Side-chain swaps in an antibody Fv modelled against a MerR family regulator

The binder covered a largely helical surface of a MerR family transcriptional regulator from Corynebacterium durum, flanked by the target's N-terminal loop and an acidic stretch of strand and loop. All structures and binding effects described here were model predictions, and experiments might show something different.

Target sequence: MDNQELLIGQLASATGVSVRSLRHYEKCGLITSTRMSNGYRCFSPTTINTVTRITMLLDAGFSLRAAAIILPCFELDDEGSVRVGMCPDVAREVRASLRDISRQAKKLKARREAIIKLAESGVGESLD

Starting Fv: VH: QVQLVQSGAEVKKPGSSVKVSCKASGGTLSKYFVSWVRQAPGQGLEYLGEVIAEYDYTNYNKKFKGRVTITADKSTSTAYMELSSLRSEDTAVYYCARTSSPHLPYSTPFAYWGQGTMVTVSS VL: DVVMTQSPLSLPVTLGQPASISCRSSQSLVDQFGNLVLNWFQQRPGQSPRRLIYKGSSRAKGVPDRFSGSGSGTDFTLKISRVEAEDVGVYYCMQSMHYPLTFGQGTKLEIK

Binder residues are marked HC (heavy chain) or LC (light chain) and numbered sequentially along each chain, without an antibody numbering scheme. Unmarked residues belong to the target. Each mutant was made from, and compared with, the current lead, initially the starting Fv.

The first mutant changed LC Phe33 to Trp in CDR-L1, where the phenyl ring lay against Thr50, Leu71 and Pro72. It ranked worse and was set aside. The complex could not be modelled with confidence, so the idea that the larger indole fitted this patch poorly remained an inference.

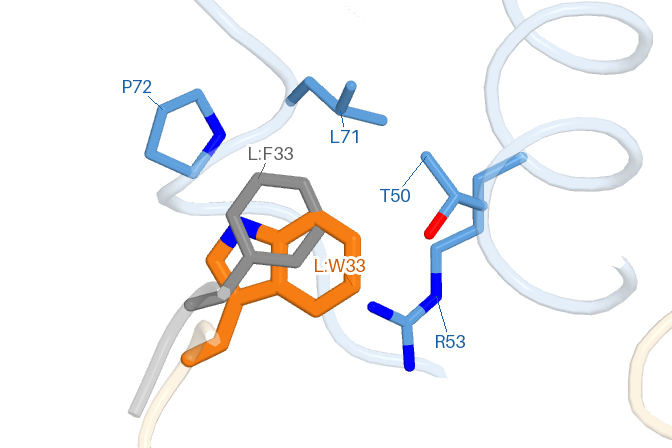
LC Phe33 to Trp beside Thr50, Leu71 and Pro72, with the old side chain gray, the new one orange and target residues blue. Throughout, dashed lines are the polar contacts of just the one model drawn; the description keeps to bonds found in a majority of the models.

In CDR-L3, LC Tyr99 to Phe removed the hydroxyl from a ring that touched Gln4, Leu6 and Pro45. Predicted affinity rose, and this mutant became the current lead. The new residue rested against Gln4 and formed a backbone-to-backbone hydrogen bond with it, while HC His103 exchanged its packing against Thr52 for a hydrogen bond through its own backbone. Losing the hydroxyl may have let CDR-L3 settle more closely against the target's N-terminal loop.

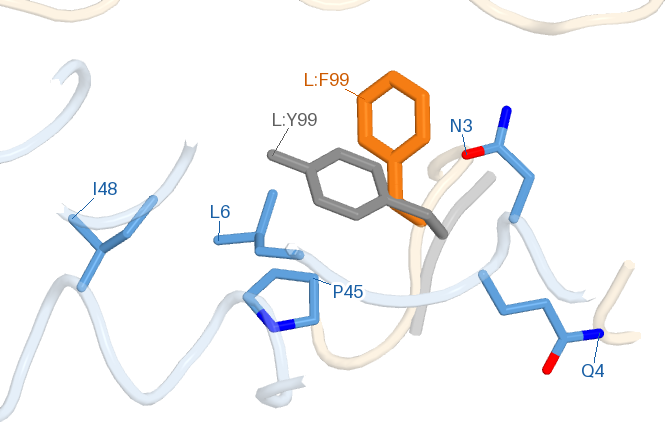
LC Tyr99 to Phe, shown with Gln4, Leu6 and Pro45.

LC Lys61 to Ser altered a CDR-L2 residue that formed a salt bridge with Glu79 and hydrogen-bonded through its backbone to Asp78. The ranking was essentially unchanged, and the swap was not kept. Serine preserved the backbone bond but lost contact with Glu79. The salt bridge apparently contributed little, as is common for ion pairs open to water.

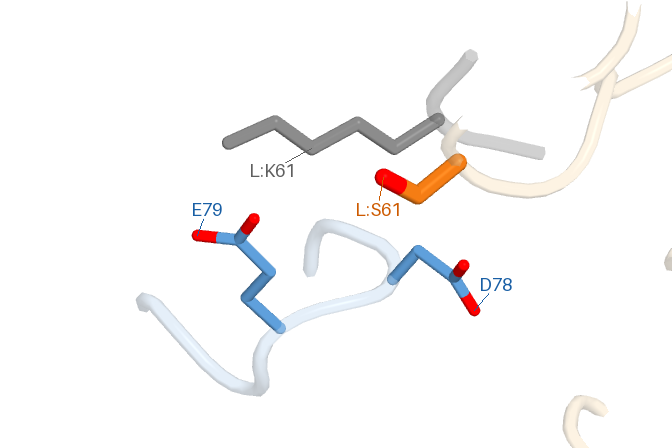
LC Lys61 to Ser next to Asp78 and Glu79.

In CDR-H3, HC Tyr106 to Gln replaced a residue that leaned on Pro45 and Ile48 and whose backbone bonded to Asn49. This mutant ranked far lower than the current lead. No reliable binding arrangement emerged, plausibly because a flexible, polar amide could not replace a broad ring against these nonpolar side chains.

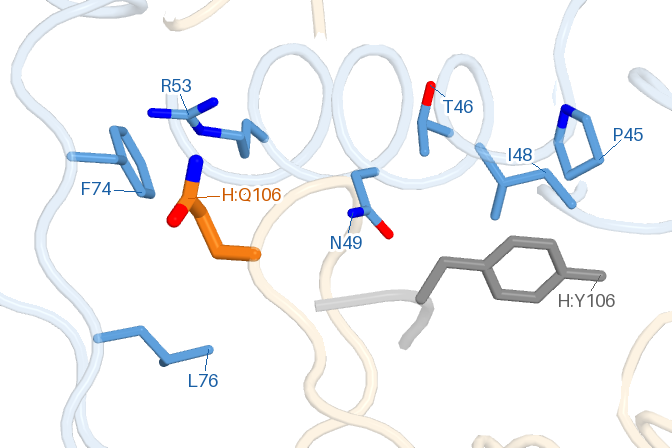
HC Tyr106 to Gln, laid onto the earlier design's pose near Pro45, Ile48 and Asn49.

HC Tyr57 to Pro changed a CDR-H2 residue that covered Ser13 and Ala14 on a target helix. The swap was predicted to impair binding severely. The Fv could not be placed with confidence. Proline both removed the aromatic surface and restricted the backbone, and either effect could have been responsible.

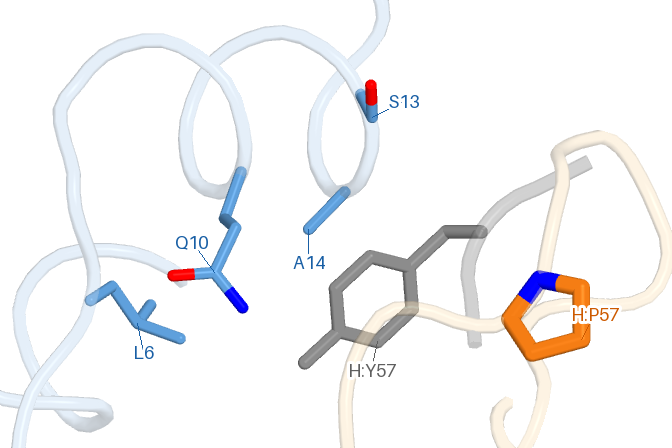
HC Tyr57 to Pro, superimposed on the earlier design's pose beside Ser13 and Ala14.

At the same position, HC Tyr57 to Asp put a short, acidic side chain in place of the ring over Ser13 and Ala14. It ranked far worse, also without a dependable model of the complex. Since aspartate lacks proline's backbone constraint, loss of the tyrosine side chain was the simpler explanation for both results.

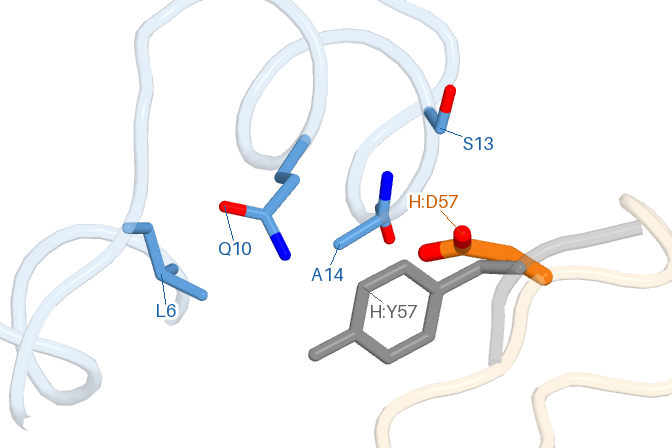
HC Tyr57 to Asp, overlaid on the earlier design's pose with Gln10, Ser13 and Ala14.

Nearby in CDR-H2, HC Asn59 to Gln lengthened an amide side chain that only grazed Leu6 and Gln10. The mutant ranked about level with the current lead and was not carried forward. Glutamine formed a hydrogen bond to Gln4, and LC Phe99 picked up contacts with Leu6 and Pro45. The costs of desolvating and ordering a longer polar side chain may have offset these additions.

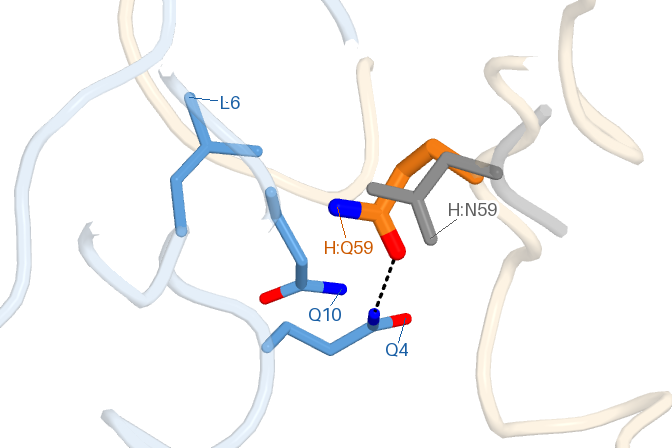
HC Asn59 to Gln among Gln4, Leu6 and Gln10.

HC Tyr106 to Phe took the hydroxyl off the CDR-H3 ring that met Pro45 and Ile48. Predicted affinity held steady, and the current lead kept its tyrosine. Phenylalanine retained that packing and the backbone bond to Asn49, while LC Phe99 again gained Leu6 and Pro45. Together with the glutamine mutant, this suggested that the ring mattered here and the hydroxyl was dispensable.

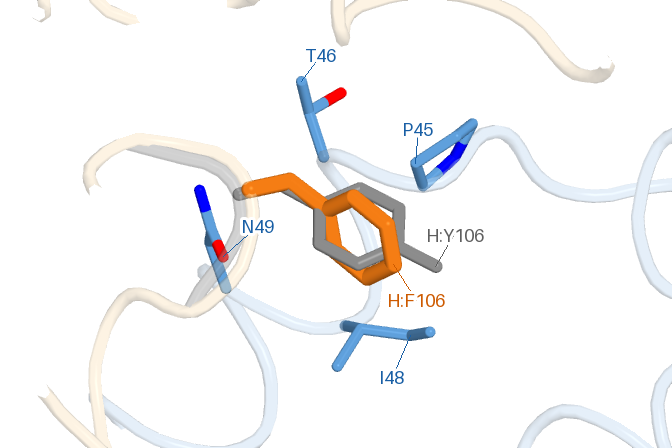
HC Tyr106 to Phe, shown with Pro45, Ile48 and Asn49.

HC Glu54 to Ile exchanged an acidic CDR-H2 residue, which had no persistent contact with the target, for a branched hydrophobic one. The mutant outperformed the current lead in silico and took its place. Isoleucine made no lasting contact either, but the surrounding interface shifted. HC Tyr55 gained a hydrogen bond to the backbone of Thr15, HC Tyr57 reached Gln10, and HC Lys62 formed a salt bridge with Asp2, while HC Ile52 left Ala14. The benefit was probably indirect, through a change in loop shape or the removal of a negative charge.

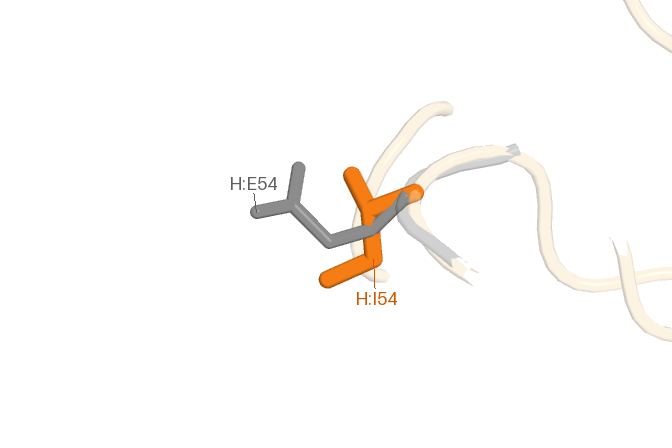
HC Glu54 to Ile, with no target residue close enough to be drawn.

In CDR-H3, HC Ser101 to Met extended a small residue that only brushed Leu76 and Gly80. This swap was predicted to improve binding and joined the current lead. Methionine settled against Gly80, where the absence of a side chain may have left room for a long, flexible partner. The loop's other contacts were redistributed: HC Leu104 gained Thr52 but lost Arg53 and Leu76, HC Pro105 met Ile48, HC Tyr106 pressed against Asn49, and HC His103 left Met56. The gain could have come from the direct contact, this rearrangement or both.

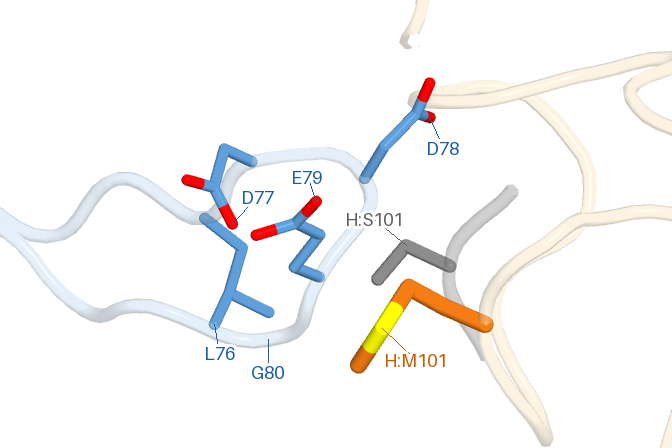
HC Ser101 to Met alongside the target segment from Leu76 to Gly80.

HC Ser100 to Arg changed the adjacent residue, which sat against Asp78 and hydrogen-bonded to it. Predicted affinity fell sharply, and the model gave no trustworthy placement of the Fv. Although arginine complements aspartate in charge, it was probably too large for a site where serine already reached its partner.

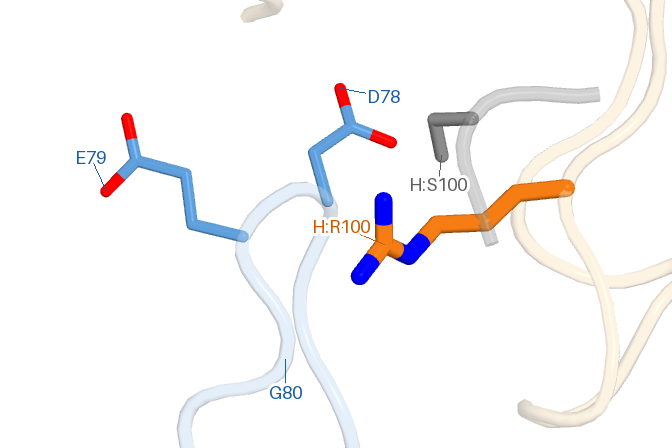
HC Ser100 to Arg, laid onto the earlier design's pose near Asp78, Glu79 and Gly80.

LC Phe33 to Leu put a smaller, aliphatic group in place of the ring contacting Thr50, Leu71 and Pro72. The mutant ranked lower. Leucine left that patch and touched Arg53 instead, LC Lys55 came close to the like-charged Arg53, and HC Tyr106 lost its packing against Asn49. With tryptophan also disfavored, the site seemed best matched to the size and flat shape of a phenyl ring.

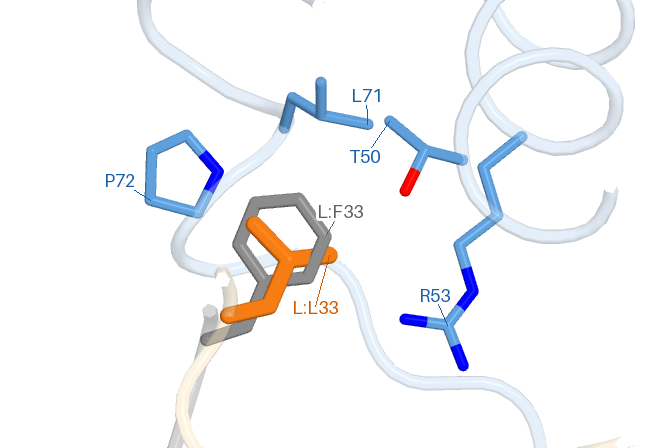
LC Phe33 to Leu, shown with Thr50, Arg53, Leu71 and Pro72.

HC Tyr57 to Arg placed a long, basic side chain where the ring now spanned Gln10, Ser13 and Ala14. It underperformed in silico by a wide margin. The modelled complex was too uncertain for contacts to be assigned, but length and a planar guanidinium group were apparently no substitute for tyrosine against this helix.

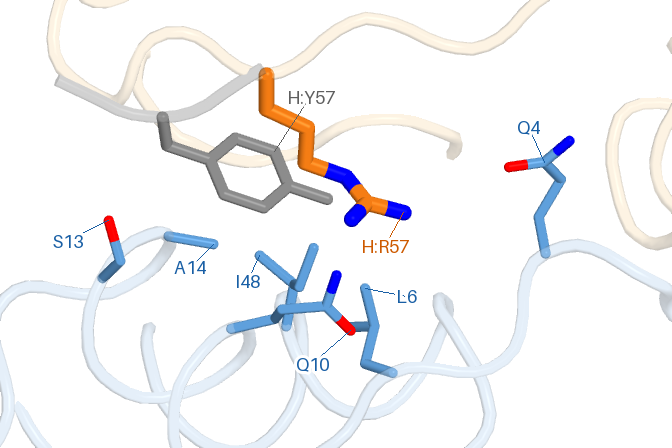
HC Tyr57 to Arg near Gln10, Ser13 and Ala14.

In CDR-L3, LC Pro100 to Asn replaced a rigid residue in contact with Gln4. The swap was predicted to impair binding. Asparagine had no stable contact with the target, and hydrogen bonds from the HC Lys62 backbone to Gln4 and from LC Gln27 to Asn3 disappeared. LC Met97 also lost Thr46, although HC Tyr57 gained Ile48. Proline probably held the loop in a shape that suited the target's N-terminal segment.

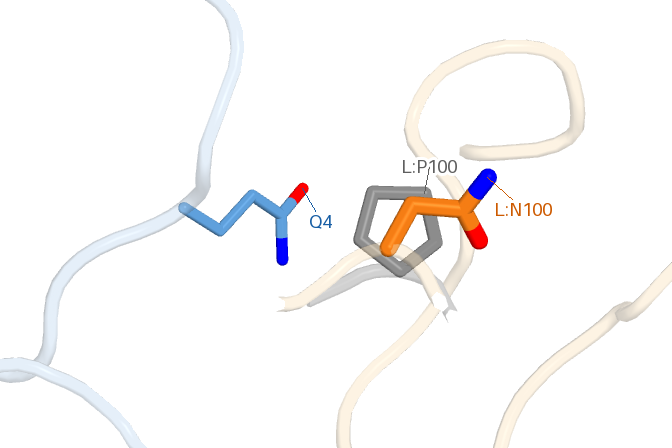
LC Pro100 to Asn beside Gln4.

HC Phe33 to Val shortened the CDR-H1 side chain that rested on Ile48. This mutant ranked far below the current lead. Valine no longer engaged the target consistently, and new contacts elsewhere (HC Ile52 with Ala14, HC Tyr106 with Ile48, and LC Asp31 with Thr46) did not compensate. Hydrophobic character alone seemed insufficient without the reach of the ring.

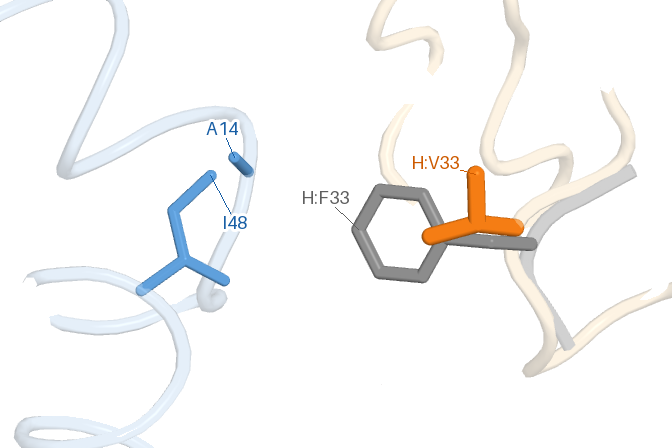
HC Phe33 to Val, shown with Ala14 and Ile48.

HC Tyr57 to Ile substituted a branched, nonpolar side chain for the ring lying across Gln10, Ser13 and Ala14. Predicted affinity fell steeply, and no well-defined complex was obtained. Proline, aspartate, arginine and isoleucine had thus fared alike despite their different chemistry, which pointed to a need for tyrosine's broad face, its hydroxyl or both.

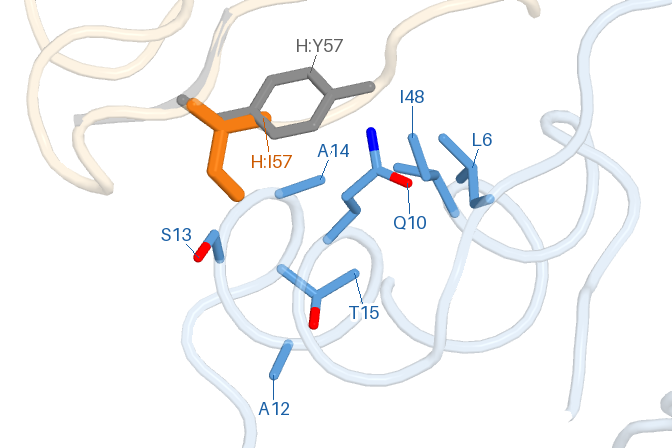
HC Tyr57 to Ile, superimposed on the earlier design's pose with Gln10, Ser13 and Ala14.

LC Phe99 to Trp enlarged the CDR-L3 residue that by then touched Gln4 and Pro45 and shared a backbone hydrogen bond with Gln4. The mutant ranked worse and was not retained. Tryptophan still touched both residues, but the backbone bond was gone. Also lost were hydrogen bonds from the HC Lys62 backbone to Gln4 and from LC His98 to Asn3, and the contact of LC Met97 with Thr46. The bulkier ring may have pushed the target's N-terminal loop out of position.

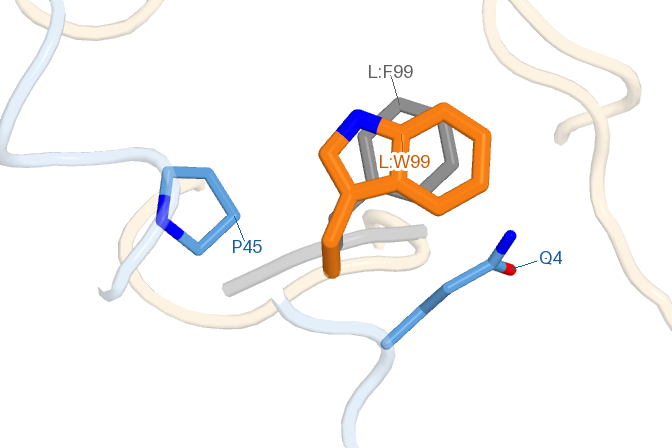
LC Phe99 to Trp next to Gln4 and Pro45.

The best design of the series combined LC Tyr99 to Phe, HC Glu54 to Ile and HC Ser101 to Met. It ranked far better than the starting Fv, and its interface was predicted with confidence.

Final Fv: VH: QVQLVQSGAEVKKPGSSVKVSCKASGGTLSKYFVSWVRQAPGQGLEYLGEVIAIYDYTNYNKKFKGRVTITADKSTSTAYMELSSLRSEDTAVYYCARTSMPHLPYSTPFAYWGQGTMVTVSS VL: DVVMTQSPLSLPVTLGQPASISCRSSQSLVDQFGNLVLNWFQQRPGQSPRRLIYKGSSRAKGVPDRFSGSGSGTDFTLKISRVEAEDVGVYYCMQSMHFPLTFGQGTKLEIK

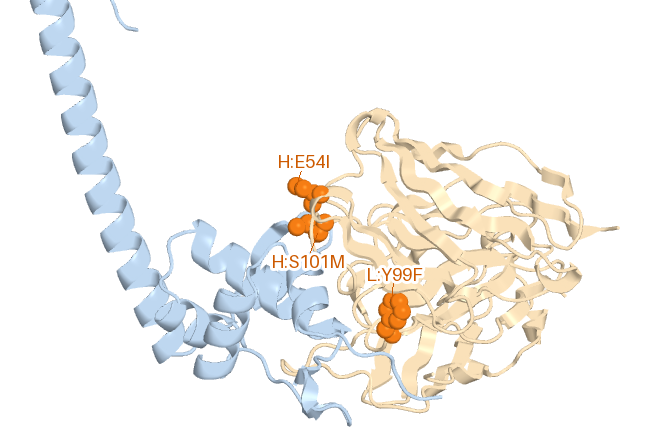
The whole final complex, with the target pale blue, the binder pale orange and side chains that differ from the start as orange spheres.

Overall, the predictions favored aromatic side chains against the target's helices: HC Phe33 on Ile48, HC Tyr57 across Gln10, Ser13 and Ala14, and tyrosine or phenylalanine at HC 106 beside Pro45 and Asn49. Every nonaromatic replacement tried at these positions carried a large penalty. Phenylalanine was preferred over both leucine and tryptophan at LC 33, facing Thr50, Leu71 and Pro72. Along the N-terminal loop, the predictions favored phenylalanine at LC 99 and proline at LC 100, with backbone hydrogen bonding to Gln4 intact.

At the acidic edge, the preferred residues were a small hydrogen-bonding serine at HC 100, against Asp78, and a longer, nonpolar methionine at HC 101, against Gly80. Just outside the interface, isoleucine ranked above glutamate at HC 54. The salt bridge from LC Lys61 and an added hydrogen bond from HC 59 made little difference. The predictions argued chiefly against removing the central rings, enlarging LC 33 or LC 99 to tryptophan, loosening CDR-L3 at its proline, and placing a bulky arginine at HC 100, however well its charge matched the target.